Student: The target is a MarR-type helix-turn-helix protein from Beutenbergiaceae: MTDSAAADVTAVDPRVPGLVQHDAAAVALVEEQVSVLFQRAKLLWRRAAESVHPDLQPVGYRMLNYLVRRGPTNAGVLADFLDTDRSVVSRQAKVLGGLELITVEPDPADGRGRLLRATEPACVLVERTRASMTQTLFGGSVRSTPTR

The starting binder is a 65-residue minibinder: MSFSQRIINELEKSIEELEKRAGSDNPKVKKLIKELKKLKKAVENRDDLEKIEKILKEMLKILKE

Predicted complex (target, then binder):
């Protein structure tokens, strides 16, 4: 009998242990790829924020992007959407307000709440930044990370 | 080769390896294949980074089951 059967490639026999072993190896490969892609996504968000201002964190750019796309939004909704604390939203709102990219106004439905609104310059900035990120990630044959 | 084409090629390879090595019986593997195909399509369509991250978060959830 030859050892040429595919069983030699898998674990001992049969079918059950070898199949489980192959599943784990394949899943580990996917886990590594997901981790790498998350790291690259974090880099792109950071670069988008840096392109706007050095004090703007990735979550701050994502807040701005949300406000441009969805309109005036309270801080709690932003914190929930971004899966972050309201204190993080508050700090980045101050950065965005100082750059005149948002305005902050009382929430008429909640006397203690604040509505954040993107300004017209913010709309222009976000569209330009999204186009640049898309071009960098998907559109060009880039051999190195683009720089300014 | 463009950066996006490199990602697409890597995703195709991962899908093929999961389908080849794992078979179709494992529900975790089936879910991962589904999300990988969704991710590949999102990259091909140049979907927003937010959508791509949402797919990646779902895959992390599946991996930790």

Where do they meet?

Tutor: The binder's three helices cover a mostly helical site. The target offers a nonpolar stretch from Ala26 through Val30, Val34, Leu37 and Phe38 to Trp45, with Leu137 and Phe138 alongside and polar groups such as Gln33, Arg62 and Arg69 nearby. All structures and outcomes here come from computation, not experiment.

Student: The starting binder is our working design. The first trial changes its Glu17 to Arg and Leu63 to Ile. Glu17 in helix 1 grazes target Ala26, and Leu63 in helix 3 rests on target Glu31.

Tutor: The ranking is about the same, so neither is kept. Arg17 lies against target Ala26 and Leu29, and Ile63 adds Val27, to no evident benefit.

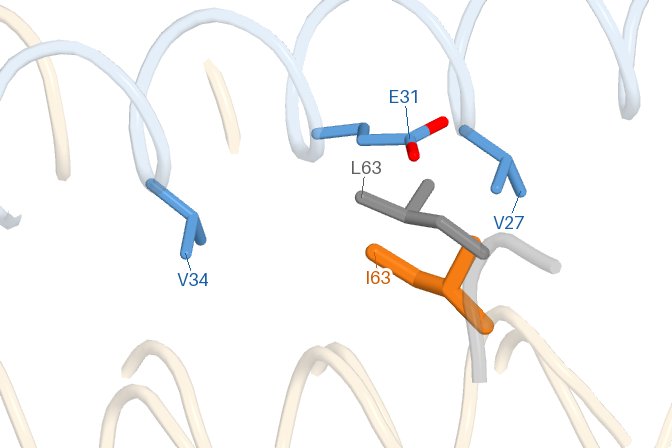
Leu63 to Ile beside target Val27, Glu31 and Val34, with the old side chain gray, the new one orange and target residues blue. Throughout, dashed lines are the polar contacts of just the one model drawn; the text counts only contacts that most of the models share.

Student: What about Leu11 to Pro and Leu32 to Phe? Leu11 brushes target Gln33, while Leu32 in helix 2 meets target Val27.

Tutor: That ranks worse. The binder shifts, Phe32 moves to target Val30, and Ser14 loses its hydrogen bond to target Gln33. Proline may distort helix 1, though the bulkier ring could also contribute.

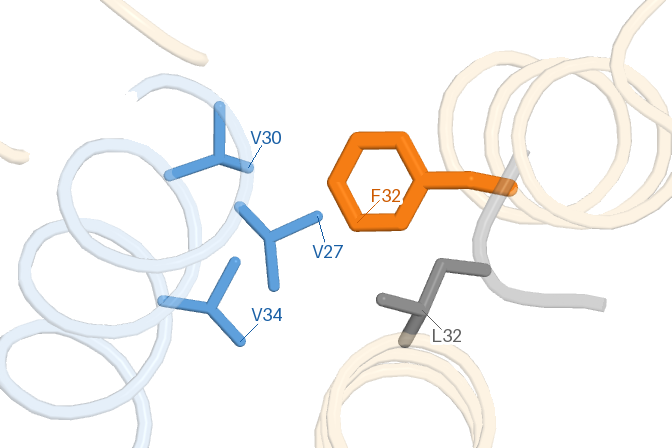
Leu32 to Phe with target Val27, Val30 and Val34.

Student: Next come Leu49 to Ile and Leu63 to Tyr. Leu49 in helix 3 nestles among target Ala41, Leu44, Trp45 and Met133; Leu63 touches Glu31.

Tutor: The pair scores below the working design. Ile49 adds target Leu137 and Tyr63 hydrogen-bonds to target Glu31, so the contacts don't explain the drop.

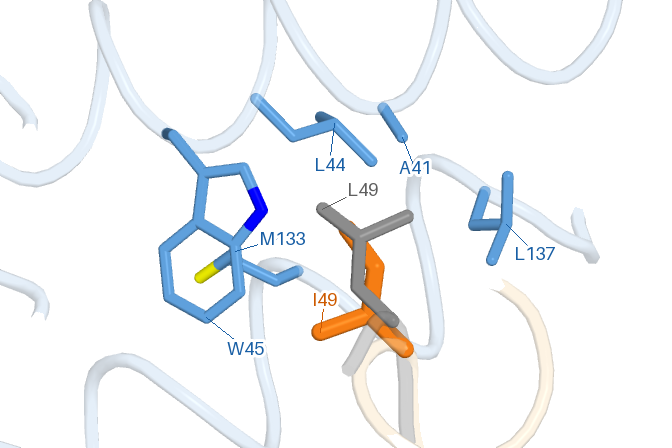
Leu49 to Ile among target Ala41, Leu44, Trp45, Met133 and Leu137.

Student: And Lys28 to Tyr with Ile52 to Phe? They contact target Val27 and Phe138, respectively.

Tutor: Predicted affinity decreases. Tyr28 moves to target Val16, and Phe52 to Leu37 and Leu137. Binder Val29 and Leu32 also lose their partners, suggesting that the larger rings unsettle helix 2.

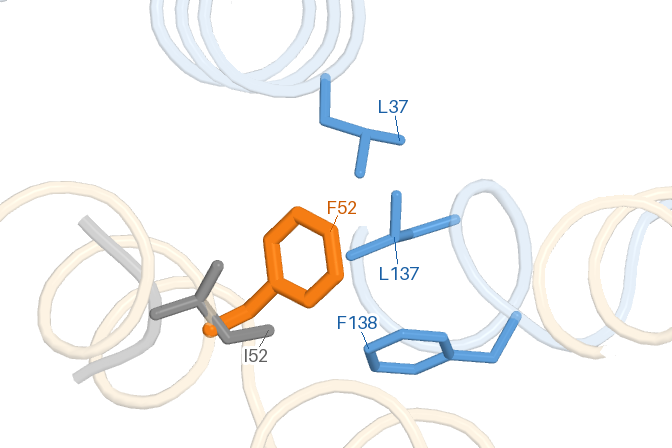
Ile52 to Phe near target Leu37, Leu137 and Phe138.

Student: Try Arg46 to Phe and Leu49 to Glu. Arg46, in a loop, leans on target Phe138, and Leu49 fills the pocket by target Trp45.

Tutor: This ranks far worse, with no reliable placement of the binder. Burying a carboxylate in a nonpolar pocket is a likely cost, although Phe46 isn't tested separately.

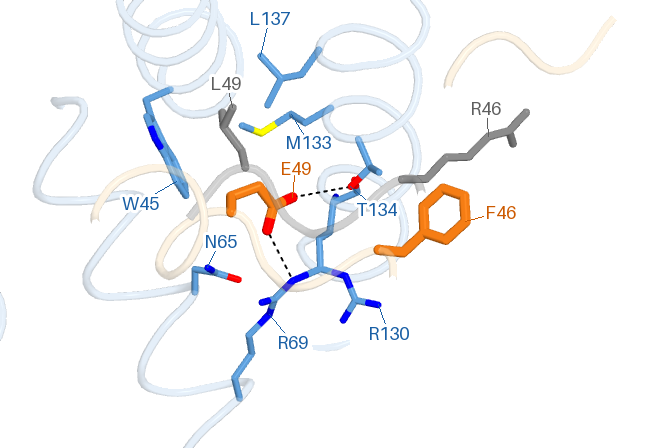
Leu49 to Glu and Arg46 to Phe, with target residues including Trp45, Met133 and Leu137.

Student: How about Arg21 to Leu and Leu56 to Trp? Arg21 lies against target His22; Leu56 in helix 3 sits on target Val34, Leu37 and Phe38.

Tutor: They are predicted to destabilize the complex greatly, leaving the binding mode uncertain. Tryptophan may be too large for leucine's space.

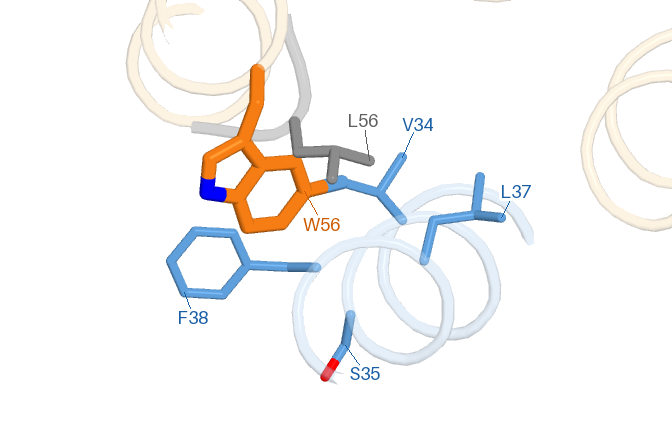
Leu56 to Trp beside target Val34, Leu37 and Phe38.

Student: Then Arg21 to Lys, at target His22, and Lys57 to Arg, at target Phe38?

Tutor: The ranking hardly moves, and the working design stays. Both swaps preserve charge and partner, though Arg57 comes close to the like-charged target Arg62.

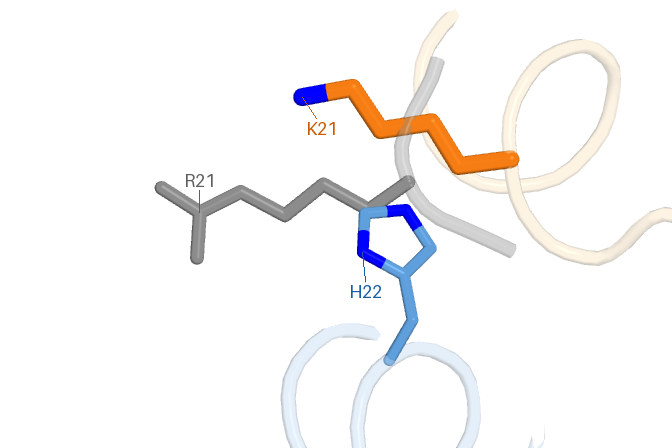
Arg21 to Lys next to target His22.

Student: Now Leu36 to Met and Leu56 to Arg. Leu36 in helix 2 touches target Val30, and Leu56 covers the Val34 patch.

Tutor: The variant scores far below the working design, and no dependable pose emerges. Methionine is a mild swap, so I suspect the charge placed against nonpolar side chains at 56.

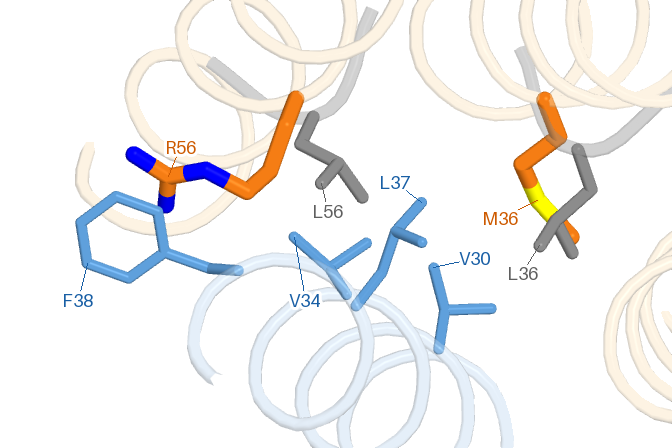
Leu56 to Arg and Leu36 to Met, with target Val30, Val34, Leu37 and Phe38.

Student: What of Gln5 to Glu and Leu60 to Arg? Gln5 has no lasting target contact, and Leu60 in helix 3 meets target Val34 and Phe38.

Tutor: Predicted affinity increases, and both enter the working design. Glu5 stays off the target, while Arg60 keeps only Phe38. Arginine's long stem may cover the ring while its charge reaches water, but the contacts don't explain the gain.

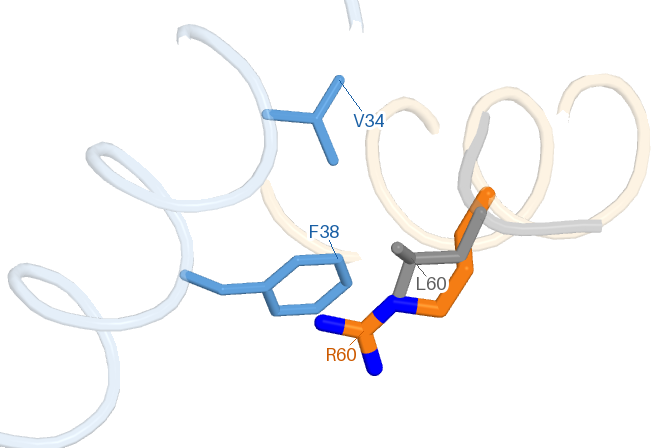
Leu60 to Arg with target Val34 and Phe38.

Student: Next, Phe3 to Met and Glu10 to Ser in helix 1. Phe3 lies on target Leu37, Arg40 and Leu137; Glu10's backbone hydrogen-bonds to target Gln33.

Tutor: It scores about level, and neither is adopted. Met3 only skims the target, while Ser10 adds a side-chain hydrogen bond to Gln33. The effects may cancel.

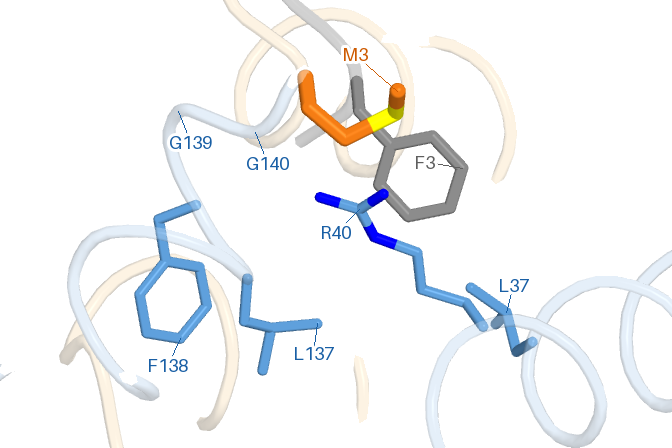
Phe3 to Met near target Leu37, Arg40, Leu137 and Phe138.

Student: And Leu32 to Ile with Leu36 to Asn, which touch target Val27 and Val30, respectively?

Tutor: That ranks worse. Ile32 slides to Val30, and Asn36 hardly reaches Val30 or Gln33. A short polar side chain probably covers this nonpolar surface poorly.

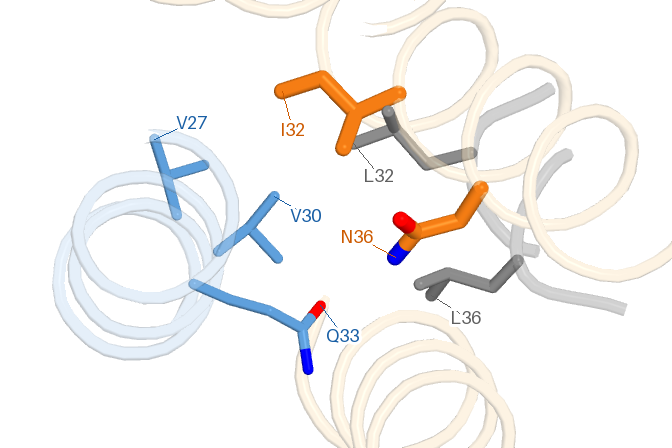
Leu32 to Ile and Leu36 to Asn, with target Val27, Val30 and Gln33.

Student: Consider Ser4 to Asn and Leu18 to Phe. Ser4 touches target Phe138 and hydrogen-bonds to its backbone, while Leu18 contacts target Ala26.

Tutor: Predicted affinity decreases. Asn4 loses that bond. Phe18 gains target Val27 and Val30, but binder Leu32 loses Val27, so the ring may crowd its neighbor.

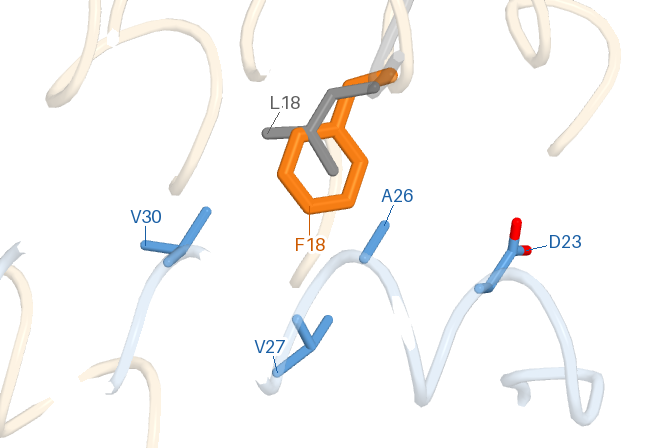
Leu18 to Phe beside target Asp23, Ala26, Val27 and Val30.

Student: What if Ser4 to Ile comes with Asp47 to Val? Ser4 has that bond to target Phe138, which loop residue Asp47 just brushes.

Tutor: There's no real change in rank, so both are dropped. Val47 stays marginal, and Ile4 meets target Leu37, Leu137 and Phe138. However, the binder shifts and loses its hydrogen bonds to target Gln33, perhaps offsetting the added packing.

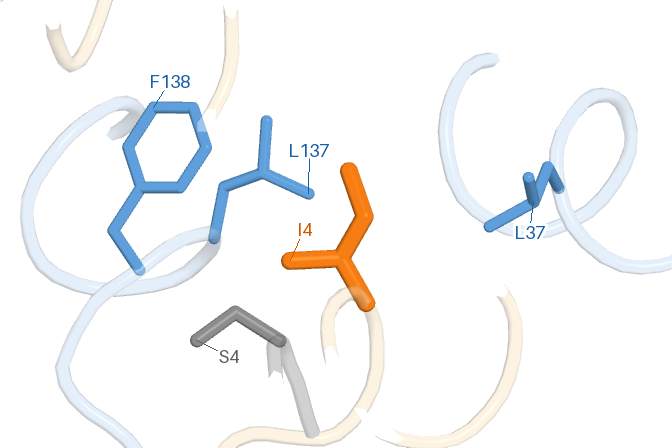
Ser4 to Ile with target Leu37, Leu137 and Phe138.

Student: Then Leu39 to Pro and Leu56 to Pro? Leu39 in helix 2 grazes target Leu37, and Leu56 sits on Val34, Leu37 and Phe38.

Tutor: These rank far worse, with no trustworthy pose. Proline lacks the backbone hydrogen a helix needs, so both helices may be disrupted.

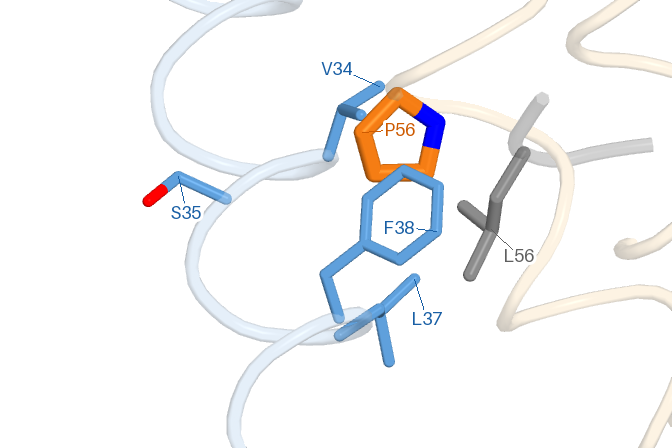
Leu56 to Pro, overlaid on the earlier design's pose, with target Val34, Leu37 and Phe38.

Student: How about Ser14 to Thr and Lys51 to Asp? Ser14 hydrogen-bonds to target Gln33; Lys51 in helix 3 has no consistent partner.

Tutor: They are predicted to stabilize the complex, and both carry forward. Thr14 keeps the bond and adds packing on target Leu29, while Asp51 forms a salt bridge with target Arg69. Either could help, and an acid plausibly suits this arginine-rich region.

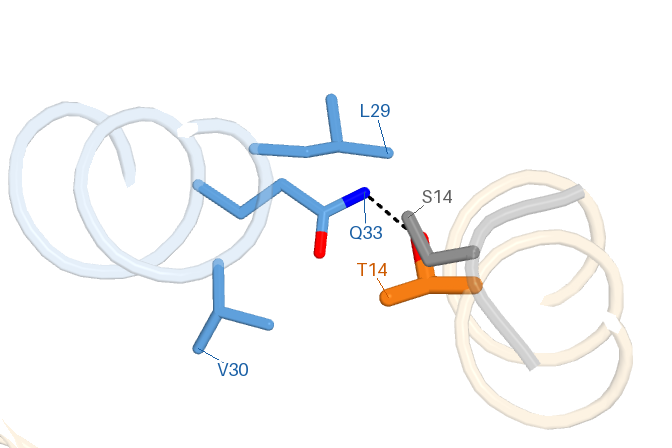
Ser14 to Thr beside target Leu29, Val30 and Gln33.

Student: Now Phe3 to Tyr and Glu50 to Tyr. Phe3 contacts target Arg40 and Leu137. Glu50 forms salt bridges with target Arg69 and Arg70 and touches Phe81.

Tutor: The pair scores below the working design. Tyr3 loses Leu137. Tyr50 lies against target Tyr66, Arg69 and Phe81 and hydrogen-bonds to Arg70, which may not repay the lost charge pairing.

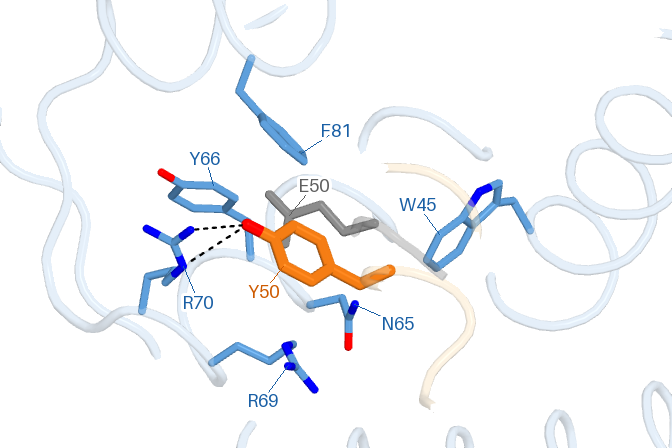
Glu50 to Tyr near target Tyr66, Arg69, Arg70 and Phe81.

Student: And Thr14 to Ser with Leu32 to Asn? Thr14 engages target Leu29 and Gln33, and Leu32 now rests on target Val30.

Tutor: Predicted affinity decreases sharply. Ser14 barely reaches its partners, Asn32 stays on Val30, and Glu50 loses its salt bridges. Since earlier working designs had Ser14, polar Asn32 against a valine seems the likelier cause.

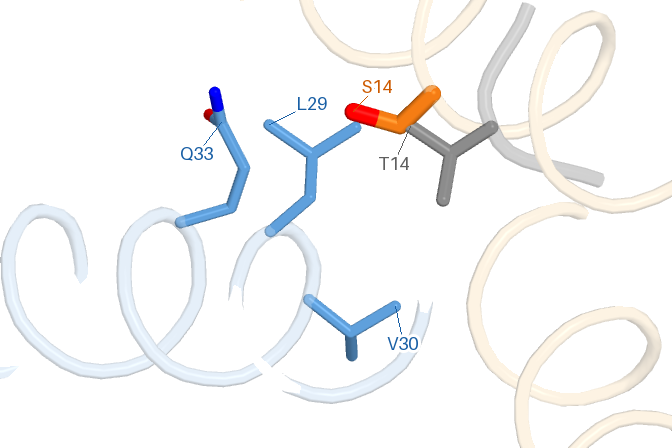
Thr14 to Ser with target Leu29, Val30 and Gln33.

Student: What about Ser4 to Ala and Glu53 to Tyr? Ser4 hydrogen-bonds to the backbone of target Leu137 and Phe138. Glu53 in helix 3 touches target Phe38 and hydrogen-bonds to Trp45.

Tutor: This ranks better and becomes the working design. Ala4 keeps the backbone bond to Leu137 and still touches Phe138. Tyr53 spreads across Phe38, Ala41 and Trp45, while Glu50 switches to target Arg62. A ring probably suits that aromatic surface, though alanine's helix preference could contribute.

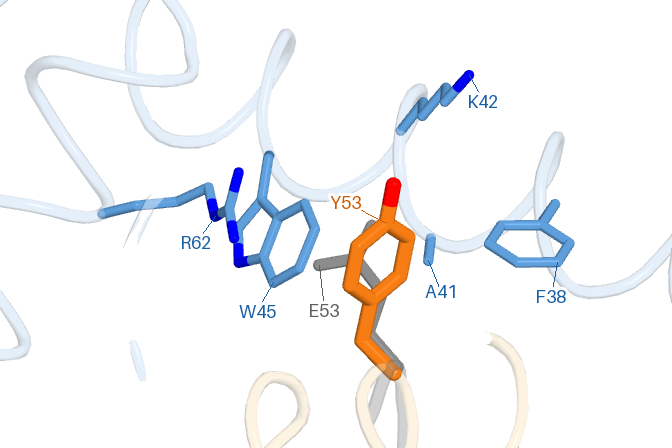
Glu53 to Tyr among target Phe38, Ala41, Trp45 and Arg62.

Student: Then Tyr53 to Asn and Leu56 to His? Tyr53 spans target Phe38, Ala41 and Trp45, and Leu56 covers Val34, Leu37 and Phe38.

Tutor: The variant scores far below the working design. Asn53 retains only Trp45, and His56 loses Leu37. Both likely leave the nonpolar center poorly covered.

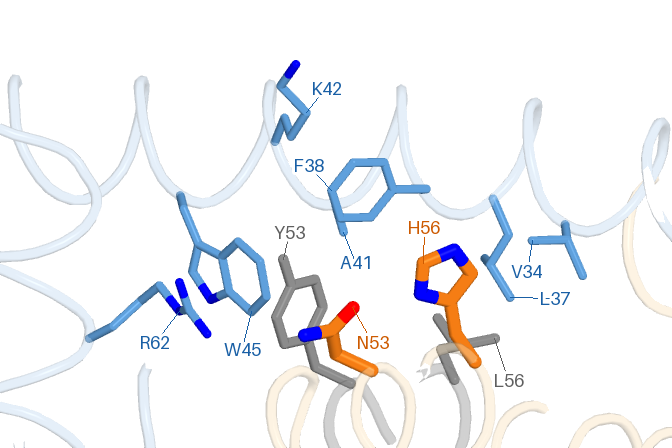
Tyr53 to Asn and Leu56 to His, with target Val34, Leu37, Phe38, Ala41 and Trp45.

Student: Which design is best overall?

Tutor: The one combining Ser4 to Ala, Gln5 to Glu, Ser14 to Thr, Lys51 to Asp, Glu53 to Tyr and Leu60 to Arg. It ranks far better than the start, with a confidently predicted interface: MSFAERIINELEKTIEELEKRAGSDNPKVKKLIKELKKLKKAVENRDDLEDIYKILKEMRKILKE

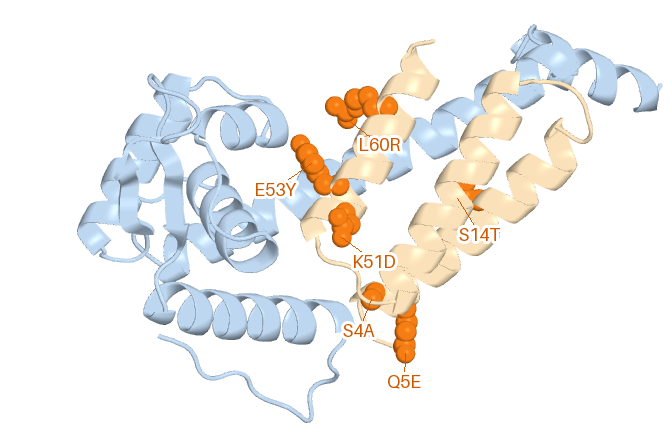
The final complex, with the target pale blue, the binder pale orange and side chains that differ from the start as orange spheres.

Student: So what does this target want?

Tutor: The predictions favor a nonpolar center on helix 3: Leu49 by target Trp45, Tyr53 across target Phe38 and Trp45, and Leu56 on target Val34 and Leu37, with arginine accepted at 60. Around it, they favor leucines at 18 and 32 near target Val30, Phe3 and a small residue at 4 by target Leu137 and Phe138, Thr14 at target Gln33, and acids at 48, 50 and 51 facing the target's arginines.

They disfavor charge at 49 or 56, bulky rings at 56, asparagine on the valine patch and prolines within helices. Because mutations come in pairs, each individual preference remains an inference.